Side-chain swaps in an antibody Fv directed at an ASCH domain-containing protein

The target was an ASCH domain-containing protein: MTSPAGQQRPLRAFTVHQPYAWSIVHGTKNVENRTRNIAGQYRGLVAIHAGKTFDPTALDFVRDQGDHPPTEPALLRGHIIGVVELVDVTHHHPSSWALPDHLHLVLVNPRPLPTPLPYRGALGLWTPAADTAAAIHAQLRS

The starting Fv, numbered sequentially along each chain, was: VH: QVQLVETGGGLVQPGGSLRLSCEASEIKIRLGDVTWVRQAPGKGLEWVSLISPGRGKLLSDSLKGRFTVSRDNSKNTMNLEMNSLRAGDTAVYYCARNIDEDNPAMDVWGQGTTVTVSS VL: AIQLTQSPSSLSASVGDRVTITCQATHDISDAINWYQQKPGKAPKLLIYDADDLYTGVPSRFSGSGFGTTFTFTISSLQPEDIATYFCHQTYRYPYIFGPGTKVEIK

Predicted structure:
Amino acid sequence: MTSPAGQQRPLRAFTVHQPYAWSIVHGTKNVENRTRNIAGQYRGLVAIHAGKTFDPTALDFVRDQGDHPPTEPALLRGHIIGVVELVDVTHHHPSSWALPDHLHLVLVNPRPLPTPLPYRGALGLWTPAADTAAAIHAQLRS
Amino acid sequence: QVQLVETGGGLVQPGGSLRLSCEASEIKIRLGDVTWVRQAPGKGLEWVSLISPGRGKLLSDSLKGRFTVSRDNSKNTMNLEMNSLRAGDTAVYYCARNIDEDNPAMDVWGQGTTVTVSS
Amino acid sequence: AIQLTQSPSSLSASVGDRVTITCQATHDISDAINWYQQKPGKAPKLLIYDADDLYTGVPSRFSGSGFGTTFTFTISSLQPEDIATYFCHQTYRYPYIFGPGTKVEIK
């Protein structure tokens, strides 16, 4: 994704509880559910930040999707763990990951970072510091 | 504005049952994590249970088998069914809602409903 | 399981004093600590989340800090309306427990 005239937007990120973050990057999770449009008009690369919190209520749902994340102690928290491409925000995505009455951030092309980066998250769609964004891009070129 | 209201508290004998309800206004209860927290007289806060939009439920290990949490989306309520009540269950029961999907800190609280288990 | 302690269990201070409360976790919980105020007869009220983020509408005299196992909550200039019990709350790992509370009184 590029703007007209070839300019690049800054890399953005959002925070996801484990094990959902693992499922986006390593599993099959192709939709992120939000109650409001945190992305606005942004489309393009998004870093996936695994937040500090493990959501045990997610386990049955994740397993029902066919994903098998590592056990809780093996899941990274407080790290940027991969990137995806945010391609759409819609209400009625057919994915089995899509919850009713939510906006669906549609995610494609997951790429795990070979070396996840410790990083403190924030709410909504946020922007990593410039040096962190550069480190992410460098890992993706390898 | 956004409000949570607990009902269903009262006096009950040991071994009895009660059903607490938490009704939300100005928000859809099915769109966020909702939590029961209790506070015994003169004591601290104790997490009891949680229900999430994906229908996941968690219950404190010490209360499994006696308490059940559920959500009724048509009434916009979360319910706590309490069975085999004991004196140690005497408390004010609060419901609370998380900031949003990203953060389990609880920014909306009800005023609480009092359960007294007395022989 | 993660356990939390708070110190002191109670304190008395004068209006205008700086008040500091410590919460300690048995495990590294990153910055996954929140702070609540509870006035007598009222429900808890969120003041601080994620160790140092001030919740919307909370006066700036309240602050928090810490990472890992030791966290502090500070009232920079105690006001009469700050008489309350203050609880820390960890959200790193189930069960998401509360600390035992610190009662703050005015001399």

All structures and binding effects reported here were predicted by computation, not measured.

The first step combined heavy L58→I and light Y92→Q. Heavy L58 had rested against target P56 and T57, while light Y92 lay against target K52 and R77. The variant was predicted to underperform the incumbent, the best design so far. It could not be placed reliably on the target, leaving the responsible swap unclear.

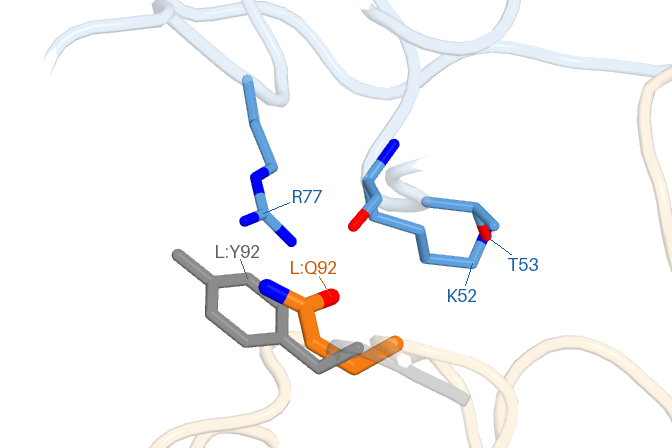
Light Y92→Q near target K52, T53 and R77, with the old side chain gray, the new one orange and target residues blue. These views use one predicted model apiece and draw its polar contacts as dashes; the discussion ignores those that don't recur across predictions.

Next came heavy D102→F, light Y92→H and light Y96→F. Heavy D102 had formed a salt bridge with target R34, light Y92 contacted target K52 and R77, and light Y96 hydrogen-bonded to the target F54 backbone. The modelled interaction suffered greatly. No dependable binding geometry emerged, perhaps because phenylalanine could supply neither the aspartate's charge nor the tyrosine's hydroxyl.

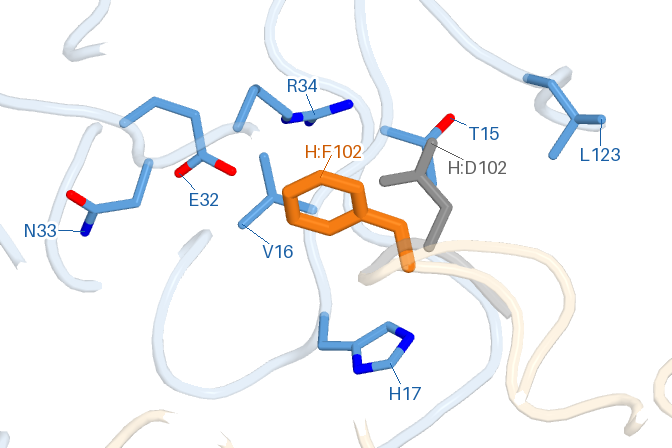
Heavy D102→F near target H17, R34 and L123.

Heavy D33→Y replaced a CDR-H1 residue with no consistent target contact. It made the predicted interaction stronger and was carried forward. The tyrosine lay against target D55 and hydrogen-bonded to it, while heavy L50 gained contact with target T57, and heavy P104 with target T53. A longer, neutral hydrogen-bond donor probably suited this acidic neighbor better than another carboxylate.

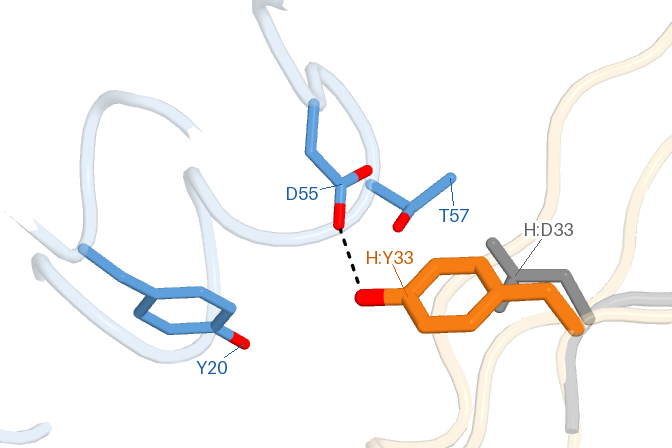
Heavy D33→Y near target Y20, D55 and T57.

The fourth step made heavy L31→S, heavy E101→S and light Y49→N. Heavy L31 had touched target D101 and H102, heavy E101 hydrogen-bonded to target T35, and light framework Y49 leaned on target L123. The variant was expected to bind about as well as the incumbent, which stayed. These contacts faded, but the heavy S101 backbone bonded to target H17 and heavy R30 reached target P100, possibly compensating.

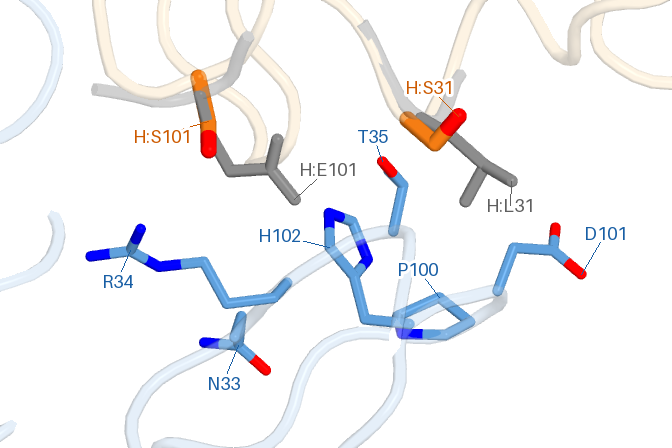
Heavy E101→S and L31→S near target R34, T35, D101 and H102.

Heavy Y33→H, heavy L50→A and light R93→Y followed. The heavy residues had contacted target D55 and T57 respectively, and light R93 paired with target E72 while sitting near the like-charged target R77. Predicted binding was looser than the incumbent's. Histidine kept the hydrogen bond to target D55 without the packing, and the other replacements only grazed the target, suggesting a cost from reduced surface contact.

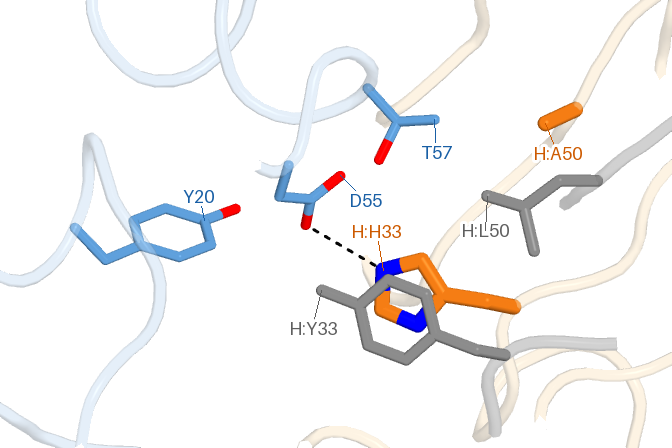
Heavy Y33→H and L50→A near target Y20, D55 and T57.

Heavy N103→Y altered a CDR-H3 residue resting on target L123. In the model, the variant underperformed the incumbent. Tyrosine touched the same leucine and gained no new partner, so the contacts did not explain the decline.

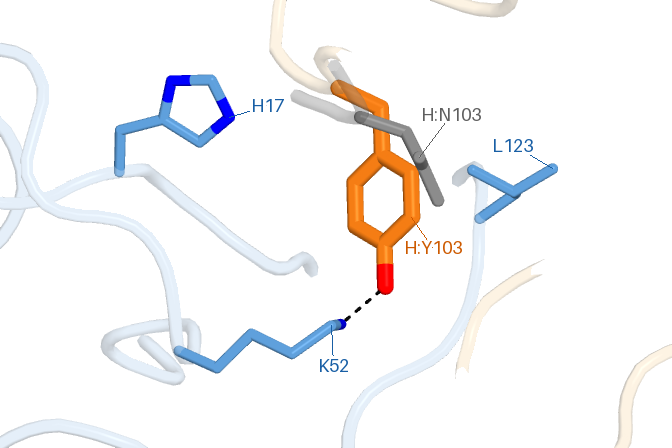
Heavy N103→Y near target H17, K52 and L123.

The seventh step paired light D31→A with light Y49→E. The aspartate had bridged target K52 and R120, and the tyrosine lay against target L123. The computed interaction suffered. Neither replacement held a contact, and light A32 and D50 lost contacts with target K52 and R120 respectively. Since light Y49 had been replaced without net cost in the fourth step, the missing salt bridges seemed the likelier cause.

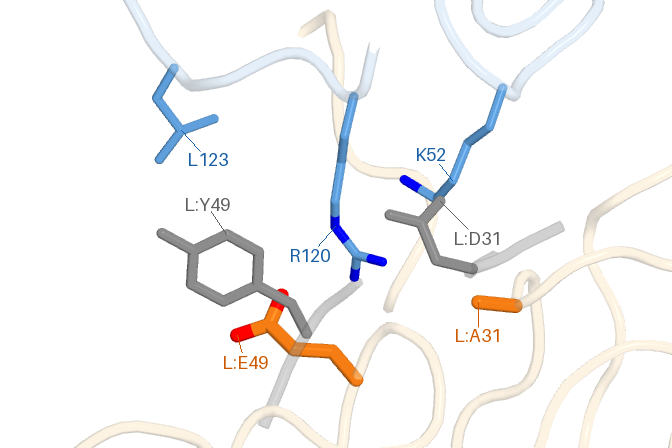
Light D31→A and Y49→E near target K52, R120 and L123.

Heavy G54→A, N103→Y and A105→G were then introduced together. Heavy G54 had only brushed target L99, heavy N103 rested on target L123, and heavy A105 had no lasting contact. The predicted interaction became stronger, and all three were kept. The new methyl group in CDR-H2 met target F61 and L99, and heavy K28 gained a salt bridge to target D101. Heavy Y103 and G105 made little or no contact, and CDR-H3 lost hydrogen bonds to target T35 and H17. Added hydrophobic packing was a plausible reason, although the glycine might also have helped the loop accommodate the tyrosine.

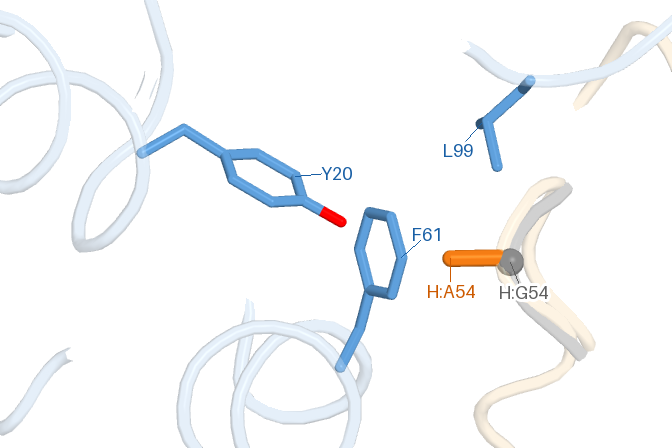
Heavy G54→A near target Y20, F61 and L99.

In heavy S52→Q with light Y96→F, the serine had hydrogen-bonded to target T57 and the tyrosine to the target F54 backbone. The variant was expected to bind less tightly than the incumbent. Glutamine added bonds to target Y20 and the T57 backbone, but phenylalanine hardly reached target F54. Losing the hydroxyl may have outweighed those gains, though neither swap was tested alone.

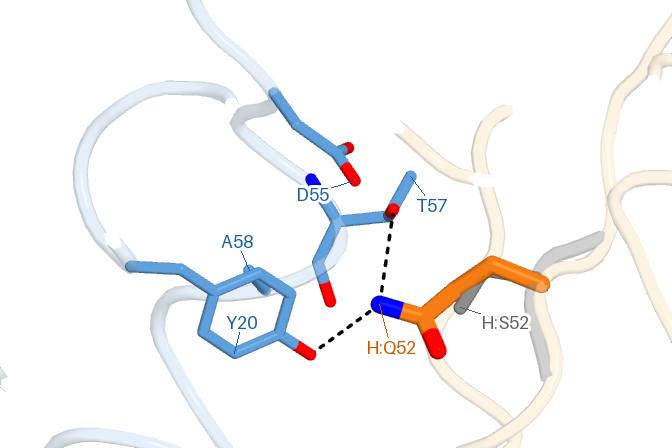
Heavy S52→Q near target Y20, D55, T57 and A58.

The tenth step combined light D31→E and R93→Y. The aspartate had bridged target K52 and R120, and the arginine now merely sat near target R77. Predicted binding was about level with the incumbent's, and neither swap was kept. Glutamate retained only the salt bridge to target R120, while tyrosine removed the like-charge pairing but made little contact. Loss and relief may have cancelled.

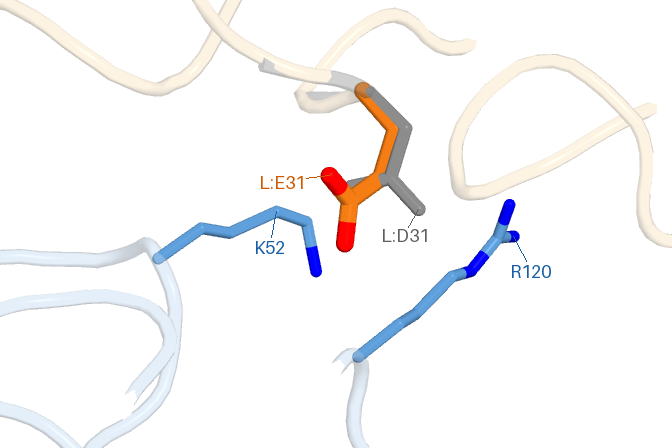
Light D31→E near target K52 and R120.

Heavy G56→S and D100→T changed residues that only skimmed the target, the former at T57 and the latter at R34 and T35. The variant was predicted to fall far below the incumbent. Serine bonded to the target T57 backbone, but heavy S52 lost its bond to that residue, and threonine only grazed target R36. The contacts scarcely explained so large a drop; the glycine's flexibility or the aspartate's charge near target arginines may have mattered.

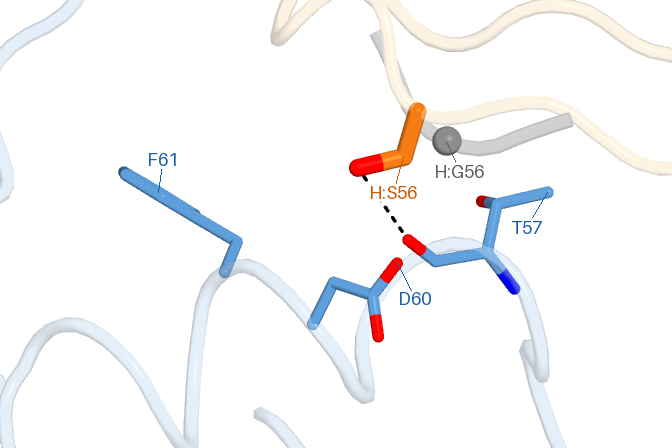
Heavy G56→S near target T57, D60 and F61.

The twelfth step made heavy G56→I, heavy D102→I and light D50→I. The glycine had lain just beside target T57, and the aspartates formed salt bridges with target R34 and K52 respectively. The modelled interaction suffered severely. All three isoleucines found packing partners, heavy I102 against target T15, R34 and L123, but both salt bridges vanished, as did those from heavy K28 and R30 to target D101. Hydrophobic contact apparently could not replace charge pairing.

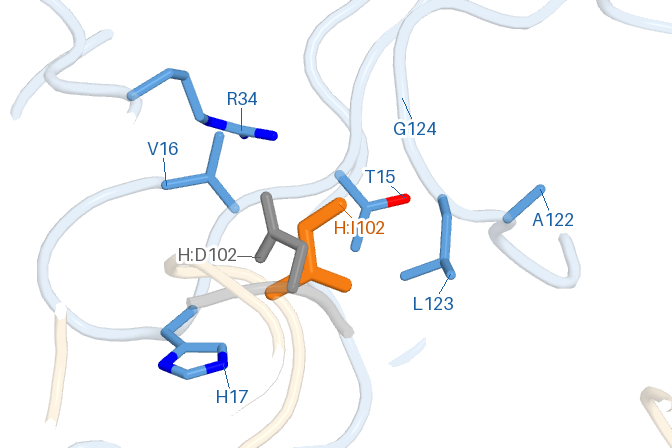
Heavy D102→I near target T15, H17, R34 and L123.

Heavy I99→N and light D52→W replaced residues that had, respectively, touched target T35 and formed a salt bridge with target R120. The predicted interaction was neither clearly stronger nor weaker, so the incumbent stood. Both replacements made only glancing contact. This salt bridge was perhaps dispensable because other light-chain aspartates also served target R120.

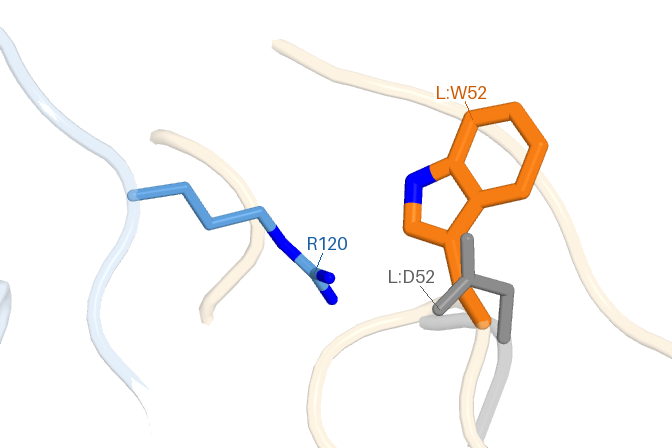
Light D52→W near target R120.

Light D53→E was next paired with light R93→N. The aspartate had formed a salt bridge with target R120, and the arginine lay near target R77. The variant was expected to bind more tightly and became the incumbent. Glutamate largely lost touch with target R120, but asparagine hydrogen-bonded to target R77, and CDR-H3 gained packing against target H17 and T35. Turning repulsion into a hydrogen bond, which tyrosine had not achieved, was a likely reason, though the swaps were not separated.

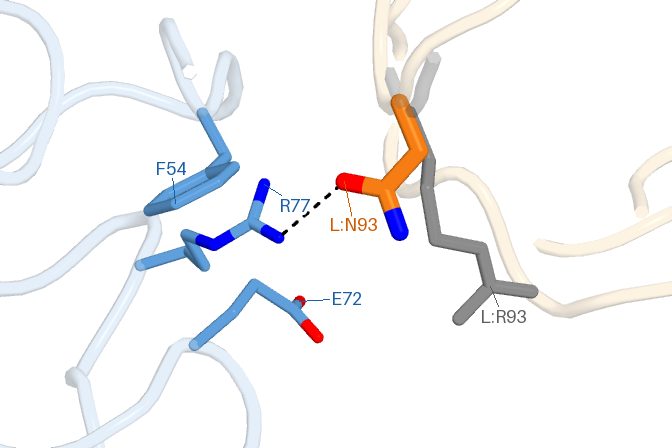
Light R93→N near target F54, E72 and R77.

This design was the best overall, with predicted binding far better than the start's and a confidently modelled interface. It carried heavy D33→Y, G54→A, N103→Y and A105→G, and light D53→E and R93→N.

Its sequence was: VH: QVQLVETGGGLVQPGGSLRLSCEASEIKIRLGYVTWVRQAPGKGLEWVSLISPARGKLLSDSLKGRFTVSRDNSKNTMNLEMNSLRAGDTAVYYCARNIDEDYPGMDVWGQGTTVTVSS VL: AIQLTQSPSSLSASVGDRVTITCQATHDISDAINWYQQKPGKAPKLLIYDADELYTGVPSRFSGSGFGTTFTFTISSLQPEDIATYFCHQTYNYPYIFGPGTKVEIK

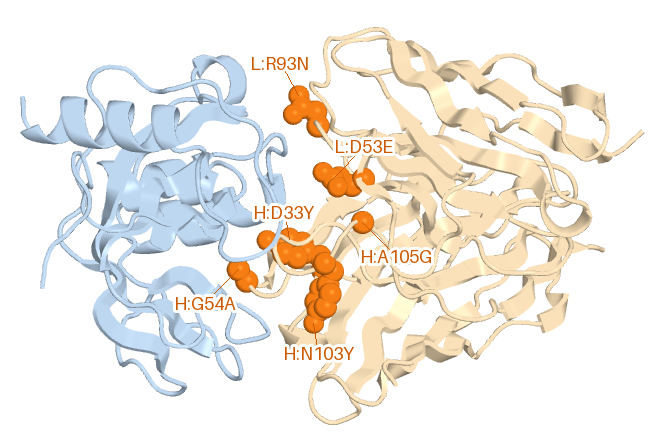
The whole final complex, with the target pale blue, the binder pale orange and side chains that differ from the start as orange spheres.

The predictions favored acids facing the target's basic residues: heavy D102 at R34, and light D31 and D50 around K52 and R120. Target D101, conversely, was met by the basic heavy K28 and R30. The clearest preference was for tyrosine at heavy 33, packing and hydrogen-bonding with target D55. Less directly, the models favored a small hydrophobic group at heavy 54 against target F61 and L99, and a neutral hydrogen-bond acceptor at light 93 beside target R77.

The favored designs also retained heavy S52 and L58 by target T57, and light Y92 and Y96 by target F54. The predictions argued against making the key aspartates hydrophobic, adding a side chain at heavy G56, or removing the hydroxyl of light Y96, although each of these was tried only alongside other swaps.